User: The chaperone HtpG offers a site where greasy helical side chains lie among histidines, with acidic residues nearby. How can an antibody cover the nonpolar parts while satisfying the polar ones?

Target: MKGQETRGFQSEVKQLLHLMIHSLYSNKEIFLRELISNASDAADKLRFRALSNPDLYEGDGELRVRVSFDKDKRTLTIADNGVGMNRDEVIDHLGTIAKSGTKSFLESMGSDQAKDSQLIGQFGVGFYSAFIVADKVTVRTRAAGDKPENGVFWESAGEGEYTVADITKNDRGTEINLTPA

Starting Fv: VH: QVQLQESGPGLVKPSETLSLTCTVSGGSIKNKGYSWGWIRQPPGKGLEWIGSIDPFGYTNYNPSLKSRVTISVDTSKNQFSLKMNSMTAADTAVYYCARDSKLPDPNNPNKDYYALAYWGQGTLVTVSS VL: QSALTQPPSVSGAPGQRVAISCTGSSANFGPGNYIHWYQQLPRTAPKLLIYGNSNRPSGVPDRFSGSQSGTSASLVITGLQPEDEADYFCQSAKFFPPNDVFGTGTKVTVL

The two are predicted to dock like this:
């Protein structure tokens, strides 16, 4: 892997992860809904952008969201062939919350599990719910219309840090692999 | 089953830094469902919460102690630690480590509480010249 | 932050009922704050007795009960036993962000 580096989680990400584990522990299945929703949103974003640039489909206009389980590896995979992410986007969204209003959002949390779940989805940080069920989360992604050599690897065991690197990913979109405890 | 054991010096000089370690056995400090806390009790007096840390590195401290406290975790040793700067005689106390555990509400399946369900035996730290 | 206020001591004969009050400010009792109670036998670490205002952990006898209203909480011991002689501490625990405040402690004496 090229350009591999290890980075610490942003303080606000640590706060959100703590909240998700402590607030959503009884509703572990929420992670799947949030990850599928993110994959669907990625497909919708590509469909919208492709209205003015059809080449973003890269010859495959059939948008897909897939959920699979590998019994031998004991891993759950959620994958899409949507808009994907470049390295800067991965760093901005995975291990960092690069959004205004994050402090206000976190301050409104902690009183009701159902309300918290809804707010997490509305604020667009549902990815982090993967850590409710997984000891390790791996993301492989490549932005639509970008070169296969500009794929991005992201991985964390949830110990306050993550690894990011460049990879080759021939297919556009995002693949998330969950390794359970 | 899970056991916590404090270790560190029993005597600290004024103005120096206290360093305590809590060793966890019978359970993993990586378990995301728990937080790990430090509490102290001056001799013959009540309990004072110092702070907590979780496996993601999220820390919270008692506002009155925050400027002099650092709590950290070492997952490779299954330990978490307390450092407290600028010790004075008023800091003489028994220091406890504890696990902040998730406990269900029997009447609401969507509600959980966090309480200090497991404690170490405590270690006396005396601040004296 | 100030400790929660508890009476310094209460006493009762075996079989009697005793109640321990725990009072604080709205900051300690508002939404997202929960009251826990701990029993501390002489020369031992505290033991969780009541959590989430009124719930008993497994192994705690049903003669112990907790309640909360307004800026006050109460621990009640019915059928007082000699082994209940201990110090009792309430705790206000904020769910998020975590912040814990203990009470001043109450010594229960069994006559």
């Amino acid at each position: 892997m090229k350009g591999q580096e290890t980075r610490g989680f942003q303080s606000e990400v640590k706060q959100l992860l703590h909240l998700m584990i402590h607030s959503l522990y009884s509703n572990k299945e929420i992670f799947l809904r949030e990850l599928i929703s993110n994959a669907s949103d990625a497909a919708d974003k590509l469909r919208f952008r492709a209205l003015s640039n059809p080449d973003l489909y890269e010859g495959d206009g059939e948008l897909r969201v897939r959920v699979s389980f590998d019994k031998d590896k004991r891993t759950l995979t959620i994958a899409d062939n949507g808009v994907g992410m470049n390295r800067d986007e991965v760093i901005d969204h995975l291990g960092t919350i690069a959004k205004s209003g994050t402090k206000s959002f976190l301050e409104s949390m902690g009183s009701d599990q159902a309300k918290d779940s809804q707010l997490i989805g509305q604020f667009g940080v549902g990815f982090y719910s993967a850590f409710i069920v997984a000891d390790k989360v791996t993301v492989r992604t490549r932005a639509a219309g970008d070169k296969p050599e500009n794929g991005v690897f992201w991985e964390s065991a949830g110990e306050g840090e993550y690894t990011v690197a460049d990879i080759t990913k021939n297919d556009r979109g995002t693949e998330i692999n969950l390794t359970p405890a | 089953q899970v056991q916590l054991q404090e270790s560190g010096p029993g005597l600290v000089k004024p103005s120096e830094t206290l360093s305590l370690t809590c060793t966890v056995s019978g359970g993993s400090i990586k378990n995301k469902g728990y937080s790990w806390g430090w509490i102290r009790q001056p001799p013959g007096k009540g309990l004072e919460w110092i702070g907590s840390i979780d496996p993601f590195g999220y820390t919270n401290y008692n506002p009155s102690l925050k400027s002099r406290v650092t709590i950290s975790v070492d997952t490779s040793k299954n330990q978490f630690s307390l450092k407290m700067n600028s010790m004075t005689a008023a800091d003489t106390a028994v220091y406890y480590c504890a696990r902040d555990s998730k406990l269900p509400d029997p009447n609401n399946p969507n509600k959980d509480y966090y309480a200090l369900a497991y404690w170490g035996q405590g270690t006396l730290v005396t601040v004296s010249s | 932050q100030s400790a929660l206020t508890q009476p310094p001591s209460v006493s009762g004969a075996p079989g009697q009922r005793v109640a321990i009050s725990c009072t604080g400010s709205s900051a300690n009792f508002g939404p997202g704050n929960y009251i826990h109670w701990y029993q501390q036998l002489p020369r031992t670490a505290p033991k969780l007795l009541i959590y989430g205002n009124s719930n008993r952990p497994s192994g705690v006898p049903d003669r112990f009960s907790g309640s909360q209203s307004g800026t006050s909480a109460s621990l009640v011991i019915t059928g007082l036993q000699p082994e209940d002689e201990a110090d009792y501490f309430c705790q206000s625990a904020k769910f998020f962000p975590p912040n814990d405040v203990f009470g001043t402690g109450t010594k229960v004496t069994v006559l």

Model: It must match shape and replace the hydrogen bonds of any water it displaces. All structures and binding effects here are computed and would need experimental confirmation. Numbering is sequential along each chain.

User: What happens to binding with heavy G33I?

Model: It probably improves. Heavy Gly33 only grazes target Ile21 and His22, whereas isoleucine rests against Ile21 and Tyr25, plausibly covering exposed nonpolar surface. This mutant becomes the parent.

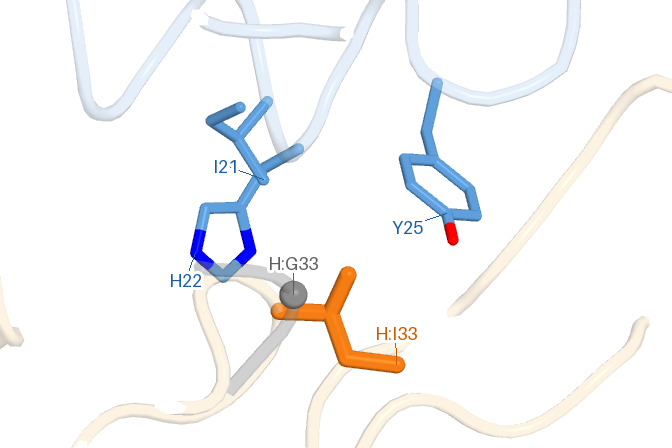
Heavy G33I, old residue gray and new orange, with target Ile21, His22 and Tyr25 in blue. Each close-up shows one of several predicted models, with close polar atoms joined by dashes; the text follows the consensus of the predictions, so the two can differ.

User: Does combining heavy F56N, heavy Y114L and light F96I sacrifice binding strength?

Model: Yes, predicted strength falls sharply. Three rings disappear: heavy Phe56 from around target Leu17 and Ile21, heavy Tyr114 from His22, and light Phe96 from His18 and Leu19. The mutant cannot be placed reliably, and no single change can be blamed.

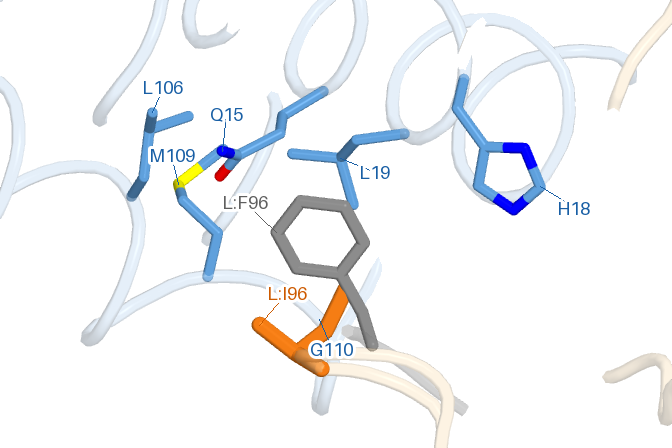
Light F96I overlaid on the parent's pose, near target His18 and Leu19.

User: Should light F96M alone bind worse than the parent?

Model: Yes, far worse by prediction. Light Phe96 contacts target Gln15, His18, Leu19 and Met109. Methionine's placement is uncertain, but a flexible chain may substitute poorly for a broad ring.

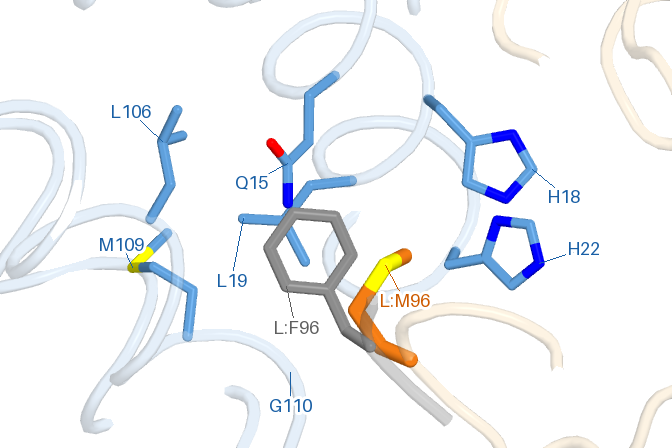
Light F96M with target Gln15, His18, Leu19 and Met109.

User: Does heavy K32I compromise recognition?

Model: Yes, modelled recognition suffers severely, leaving no dependable structure. Heavy Lys32 lies along target Ile21, hydrogen-bonds to the Phe131 and Ala134 backbone, and pairs with Asp135. Isoleucine cannot supply those polar bonds, which likely explains the loss.

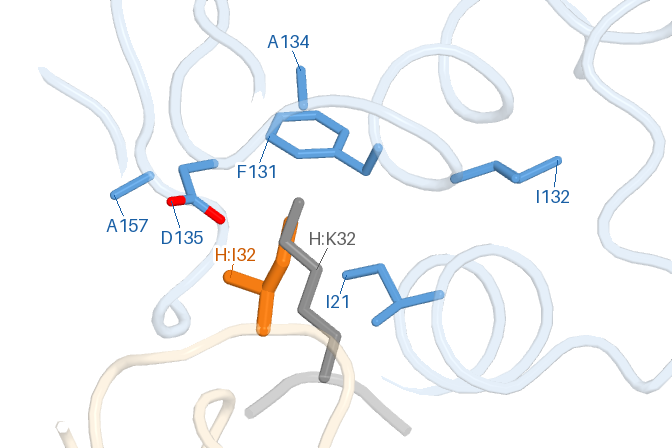
Heavy K32I with target Ile21, Phe131, Ala134 and Asp135.

User: How does binding respond to heavy Y114S?

Model: It probably stays level. Heavy Tyr114 leans on target His22 and hydrogen-bonds to its backbone, while serine hardly reaches it. Those contacts seem dispensable, though the parent keeps tyrosine.

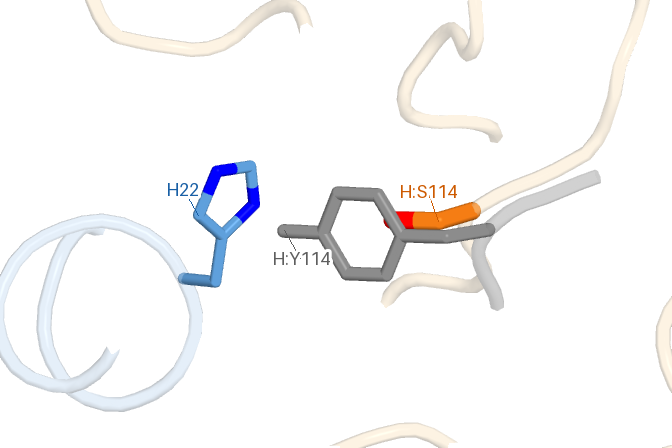
Heavy Y114S with target His22.

User: Does heavy F56N alone cost binding strength?

Model: Yes, the predicted cost is large. Heavy Phe56 nestles among target Leu17, Ile21, Phe131 and Gly158. Asparagine's contacts are unresolved, but a small polar amide presumably suits this greasy patch poorly.

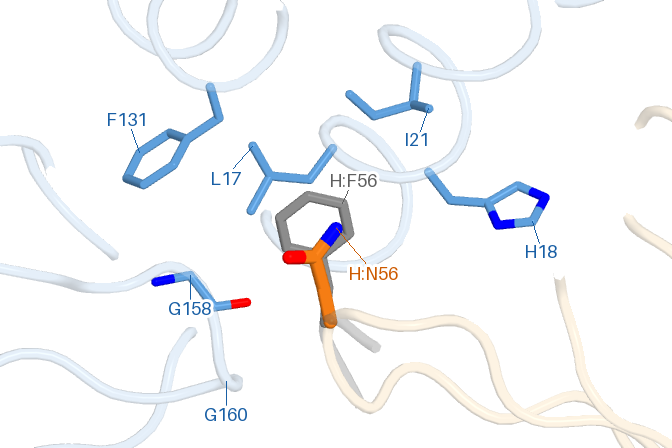
Heavy F56N overlaid on the parent's pose, near target Leu17, Ile21 and Phe131.

User: In deciding what to keep, should we expect weaker binding from light F95H?

Model: Yes, much weaker binding is expected, with no trustworthy arrangement. Light Phe95 sits against target His22, Ser23 and Gly110. Histidine is aromatic too, but may be too small or polar here.

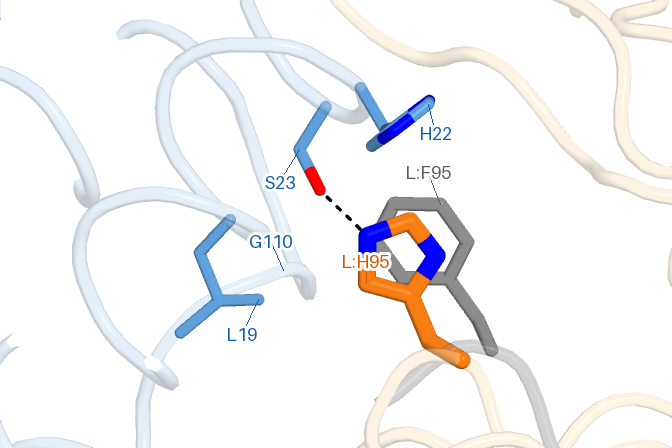
Light F95H with target His22, Ser23 and Gly110.

User: Do heavy I33G, heavy G57S and light F96Y together impair recognition?

Model: Yes, predicted recognition declines. Heavy Ser57 gains a hydrogen bond to the target's Glu159 backbone, and light Tyr96 gains one to Gln15. However, heavy Ile33's packing goes, as do heavy Lys30's salt bridge to target Glu159 and heavy Tyr114's bond to His22. The losses apparently outweigh the gains.

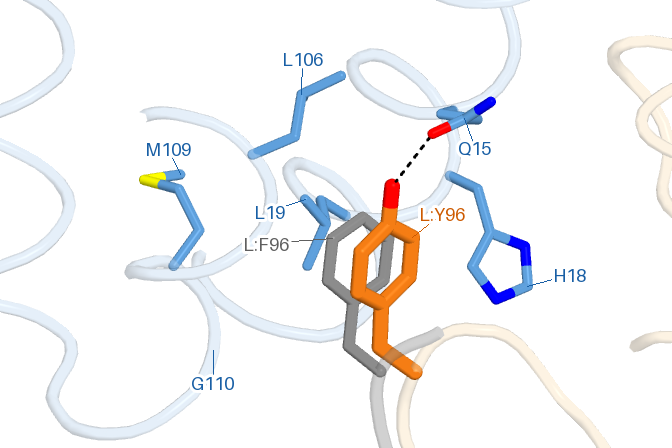
Light F96Y with target Gln15, Leu19 and Leu106.

User: What does heavy K30R do to binding?

Model: It probably strengthens it. Both residues form a salt bridge with target Glu159, so the contacts do not explain the gain, although arginine's broader charged group might pair more favorably. This mutant is the new parent.

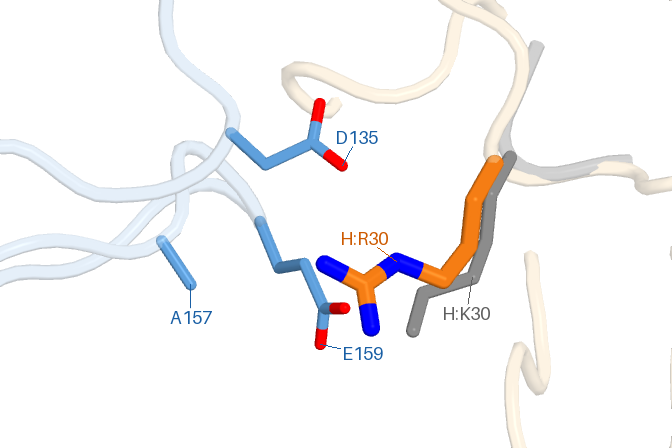
Heavy K30R with target Asp135, Ala157 and Glu159.

User: Is strength sacrificed with heavy Y114F, light P31Y and light F96Y?

Model: Yes, a great deal in the prediction. Heavy 114 loses a hydroxyl near target His22, light 96 gains one near Gln15 and Leu19, and a bulky ring replaces light Pro31, which just brushes target Ser111. Without a reliable structure or separate changes, the cause stays open.

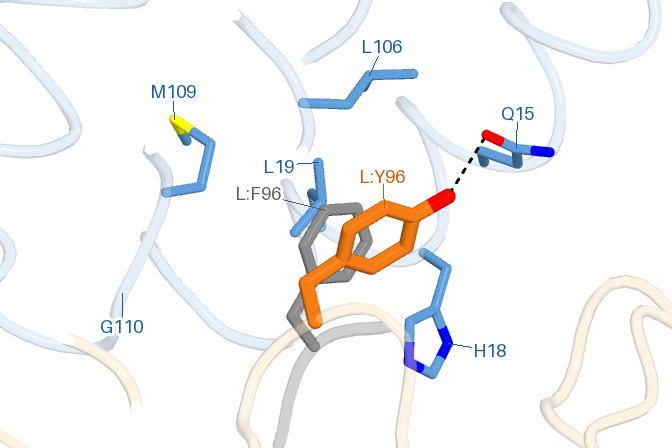
Light F96Y with target Gln15, His18 and Leu19.

User: Should heavy F56W bind less well than the parent?

Model: Yes, it is predicted to bind far less well. Its position is unsettled, but tryptophan may be too large for phenylalanine's space among target Leu17, Ile21, Phe131 and Gly158. Alongside the asparagine result, this suggests that both size and polarity matter.

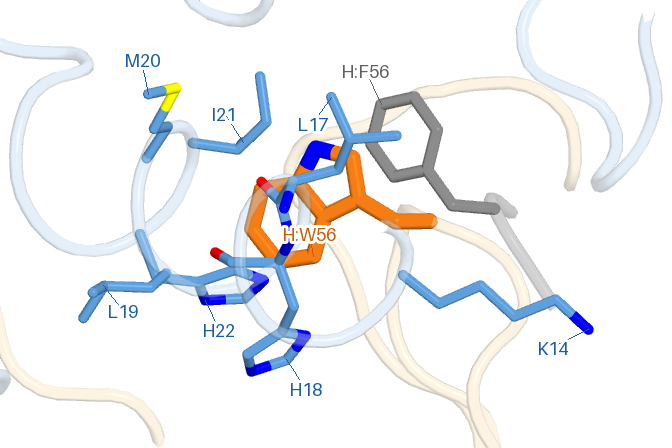
Heavy F56W overlaid on the parent's pose, near target Leu17, His18 and Ile21.

User: Is recognition compromised by light F95A?

Model: Yes, computed recognition drops steeply, and no convincing complex emerges. A methyl group probably cannot span target His22, Ser23 and Gly110 as phenylalanine does. Like histidine, it points to a need for nonpolar bulk.

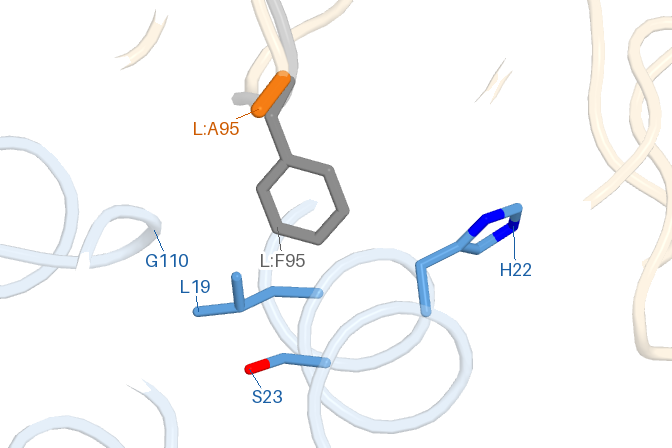
Light F95A overlaid on the parent's pose, near target His22, Ser23 and Gly110.

User: What happens when the binder carries heavy D54S, heavy G57R and light F96Y?

Model: Binding probably improves. Heavy Asp54's hydrogen bond to target His18 gives way to packing by serine. Heavy Gly57 only skims target Lys14, whereas arginine lies against Glu159 and Gly160, where positive charge may suit the acidic loop. Light Tyr96 hydrogen-bonds to target Gln15, keeps Leu19 and Leu106, and exchanges His18, Met109 and Gly110 for Glu107.

Elsewhere, target His18 loses light Pro98 but gains heavy Phe56, and light Phe95 reaches target Leu19. All three changes pass into the parent, with none individually credited.

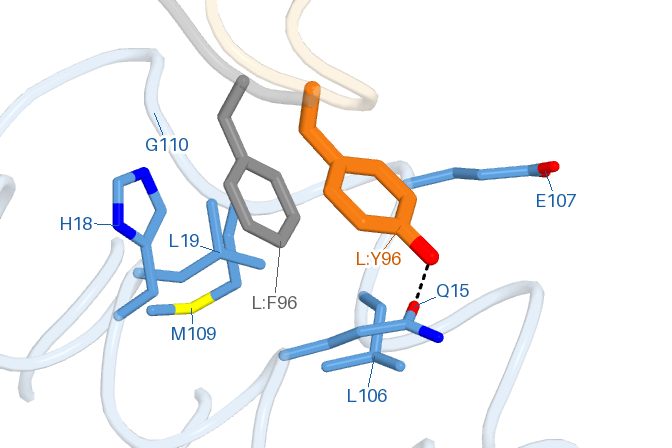
Light F96Y with target Gln15, Leu19, Leu106 and Glu107.

User: Does heavy Y114D give up binding strength?

Model: Yes, modelled strength falls. Aspartate loses tyrosine's hold on target His22. Heavy Lys102 takes over those contacts, but heavy Asp112 loses its hydrogen bond to target Ser26. Since serine is tolerated in an earlier parent, the added charge may be disturbing the binder's loop.

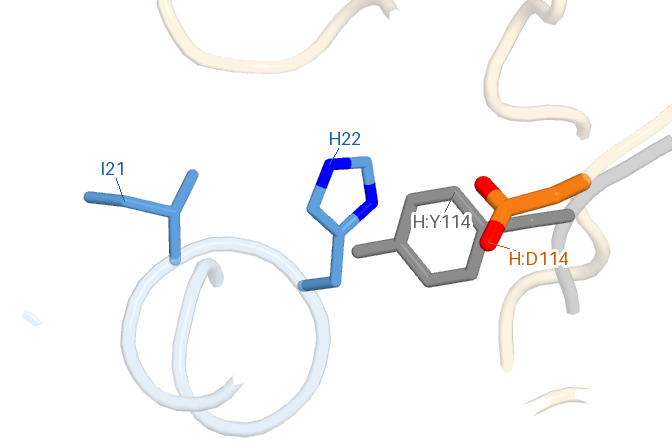
Heavy Y114D with target Ile21 and His22.

User: Would heavy R57H be a weaker binder than the parent?

Model: Yes, it is predicted to be weaker. Histidine still meets target Glu159 but misses Gly160, and heavy Lys102 leaves target Tyr25. Being shorter and mostly neutral, histidine probably complements the acidic loop less well.

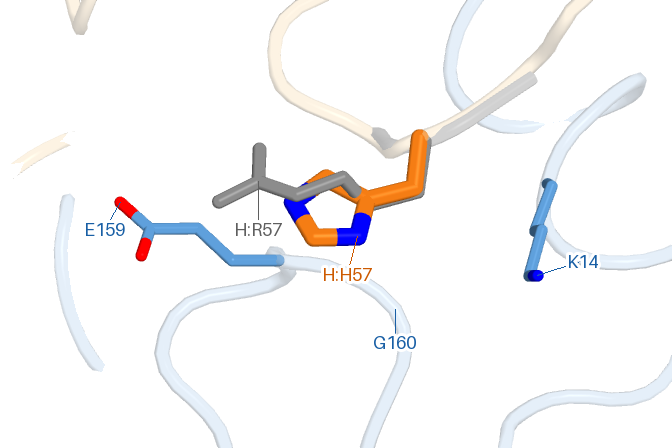
Heavy R57H with target Lys14, Glu159 and Gly160.

User: Do heavy F56I, heavy R57V and light Y34K compromise recognition?

Model: Yes, the expected loss is large. Heavy Ile56 keeps target Leu17, His18 and Gly158 but loses Ile21. Heavy Val57 scarcely reaches target Glu159, and light Lys34 has no stable partner where tyrosine grazes target Gly110. Heavy Lys32's salt bridge to target Asp135 also breaks. Any of these could contribute.

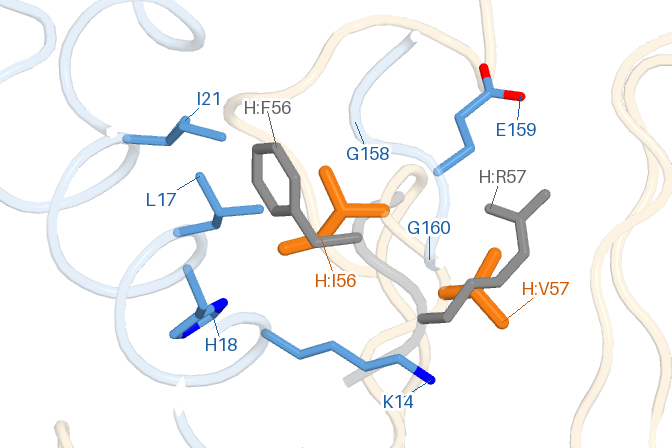
Heavy F56I and R57V with target Leu17, Ile21 and Glu159.

User: Which design comes out best overall?

Model: The one carrying heavy K30R, G33I, D54S and G57R with light F96Y. It is predicted to bind far better than the start, with moderate confidence in its interface.

Final Fv: VH: QVQLQESGPGLVKPSETLSLTCTVSGGSIRNKIYSWGWIRQPPGKGLEWIGSISPFRYTNYNPSLKSRVTISVDTSKNQFSLKMNSMTAADTAVYYCARDSKLPDPNNPNKDYYALAYWGQGTLVTVSS VL: QSALTQPPSVSGAPGQRVAISCTGSSANFGPGNYIHWYQQLPRTAPKLLIYGNSNRPSGVPDRFSGSQSGTSASLVITGLQPEDEADYFCQSAKFYPPNDVFGTGTKVTVL

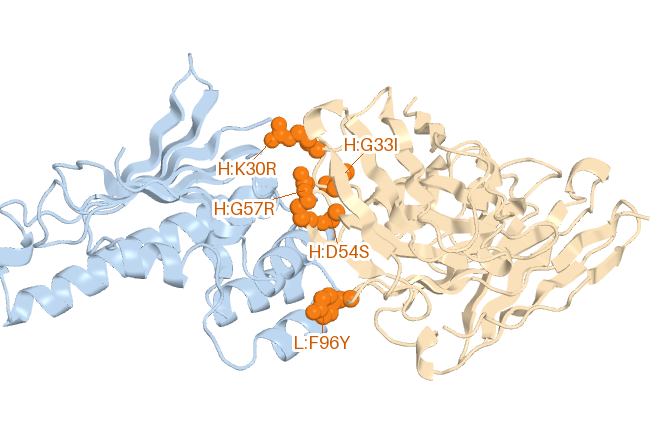
The final complex, target pale blue and binder pale orange, with changed side chains as orange spheres.

User: What does this target want from a binder?

Model: The predictions favor a closely fitted nonpolar center: phenylalanine at heavy 56 against target Leu17 and Ile21, isoleucine at heavy 33 against Ile21 and Tyr25, and phenylalanine at light 95 beside His22. Light 96 suits a ring over target Leu19, either phenylalanine or, together with heavy Ser54 and Arg57, tyrosine.

Around that center they favor positive charge, with heavy Lys32 at target Asp135 and heavy Arg30 and Arg57 at Glu159. Heavy 114 tolerates serine but fares worse with aspartate. They argue against resizing heavy Phe56, putting smaller or polar residues at light 95, removing the ring at light 96, or neutralizing the side chains that face the target's acids.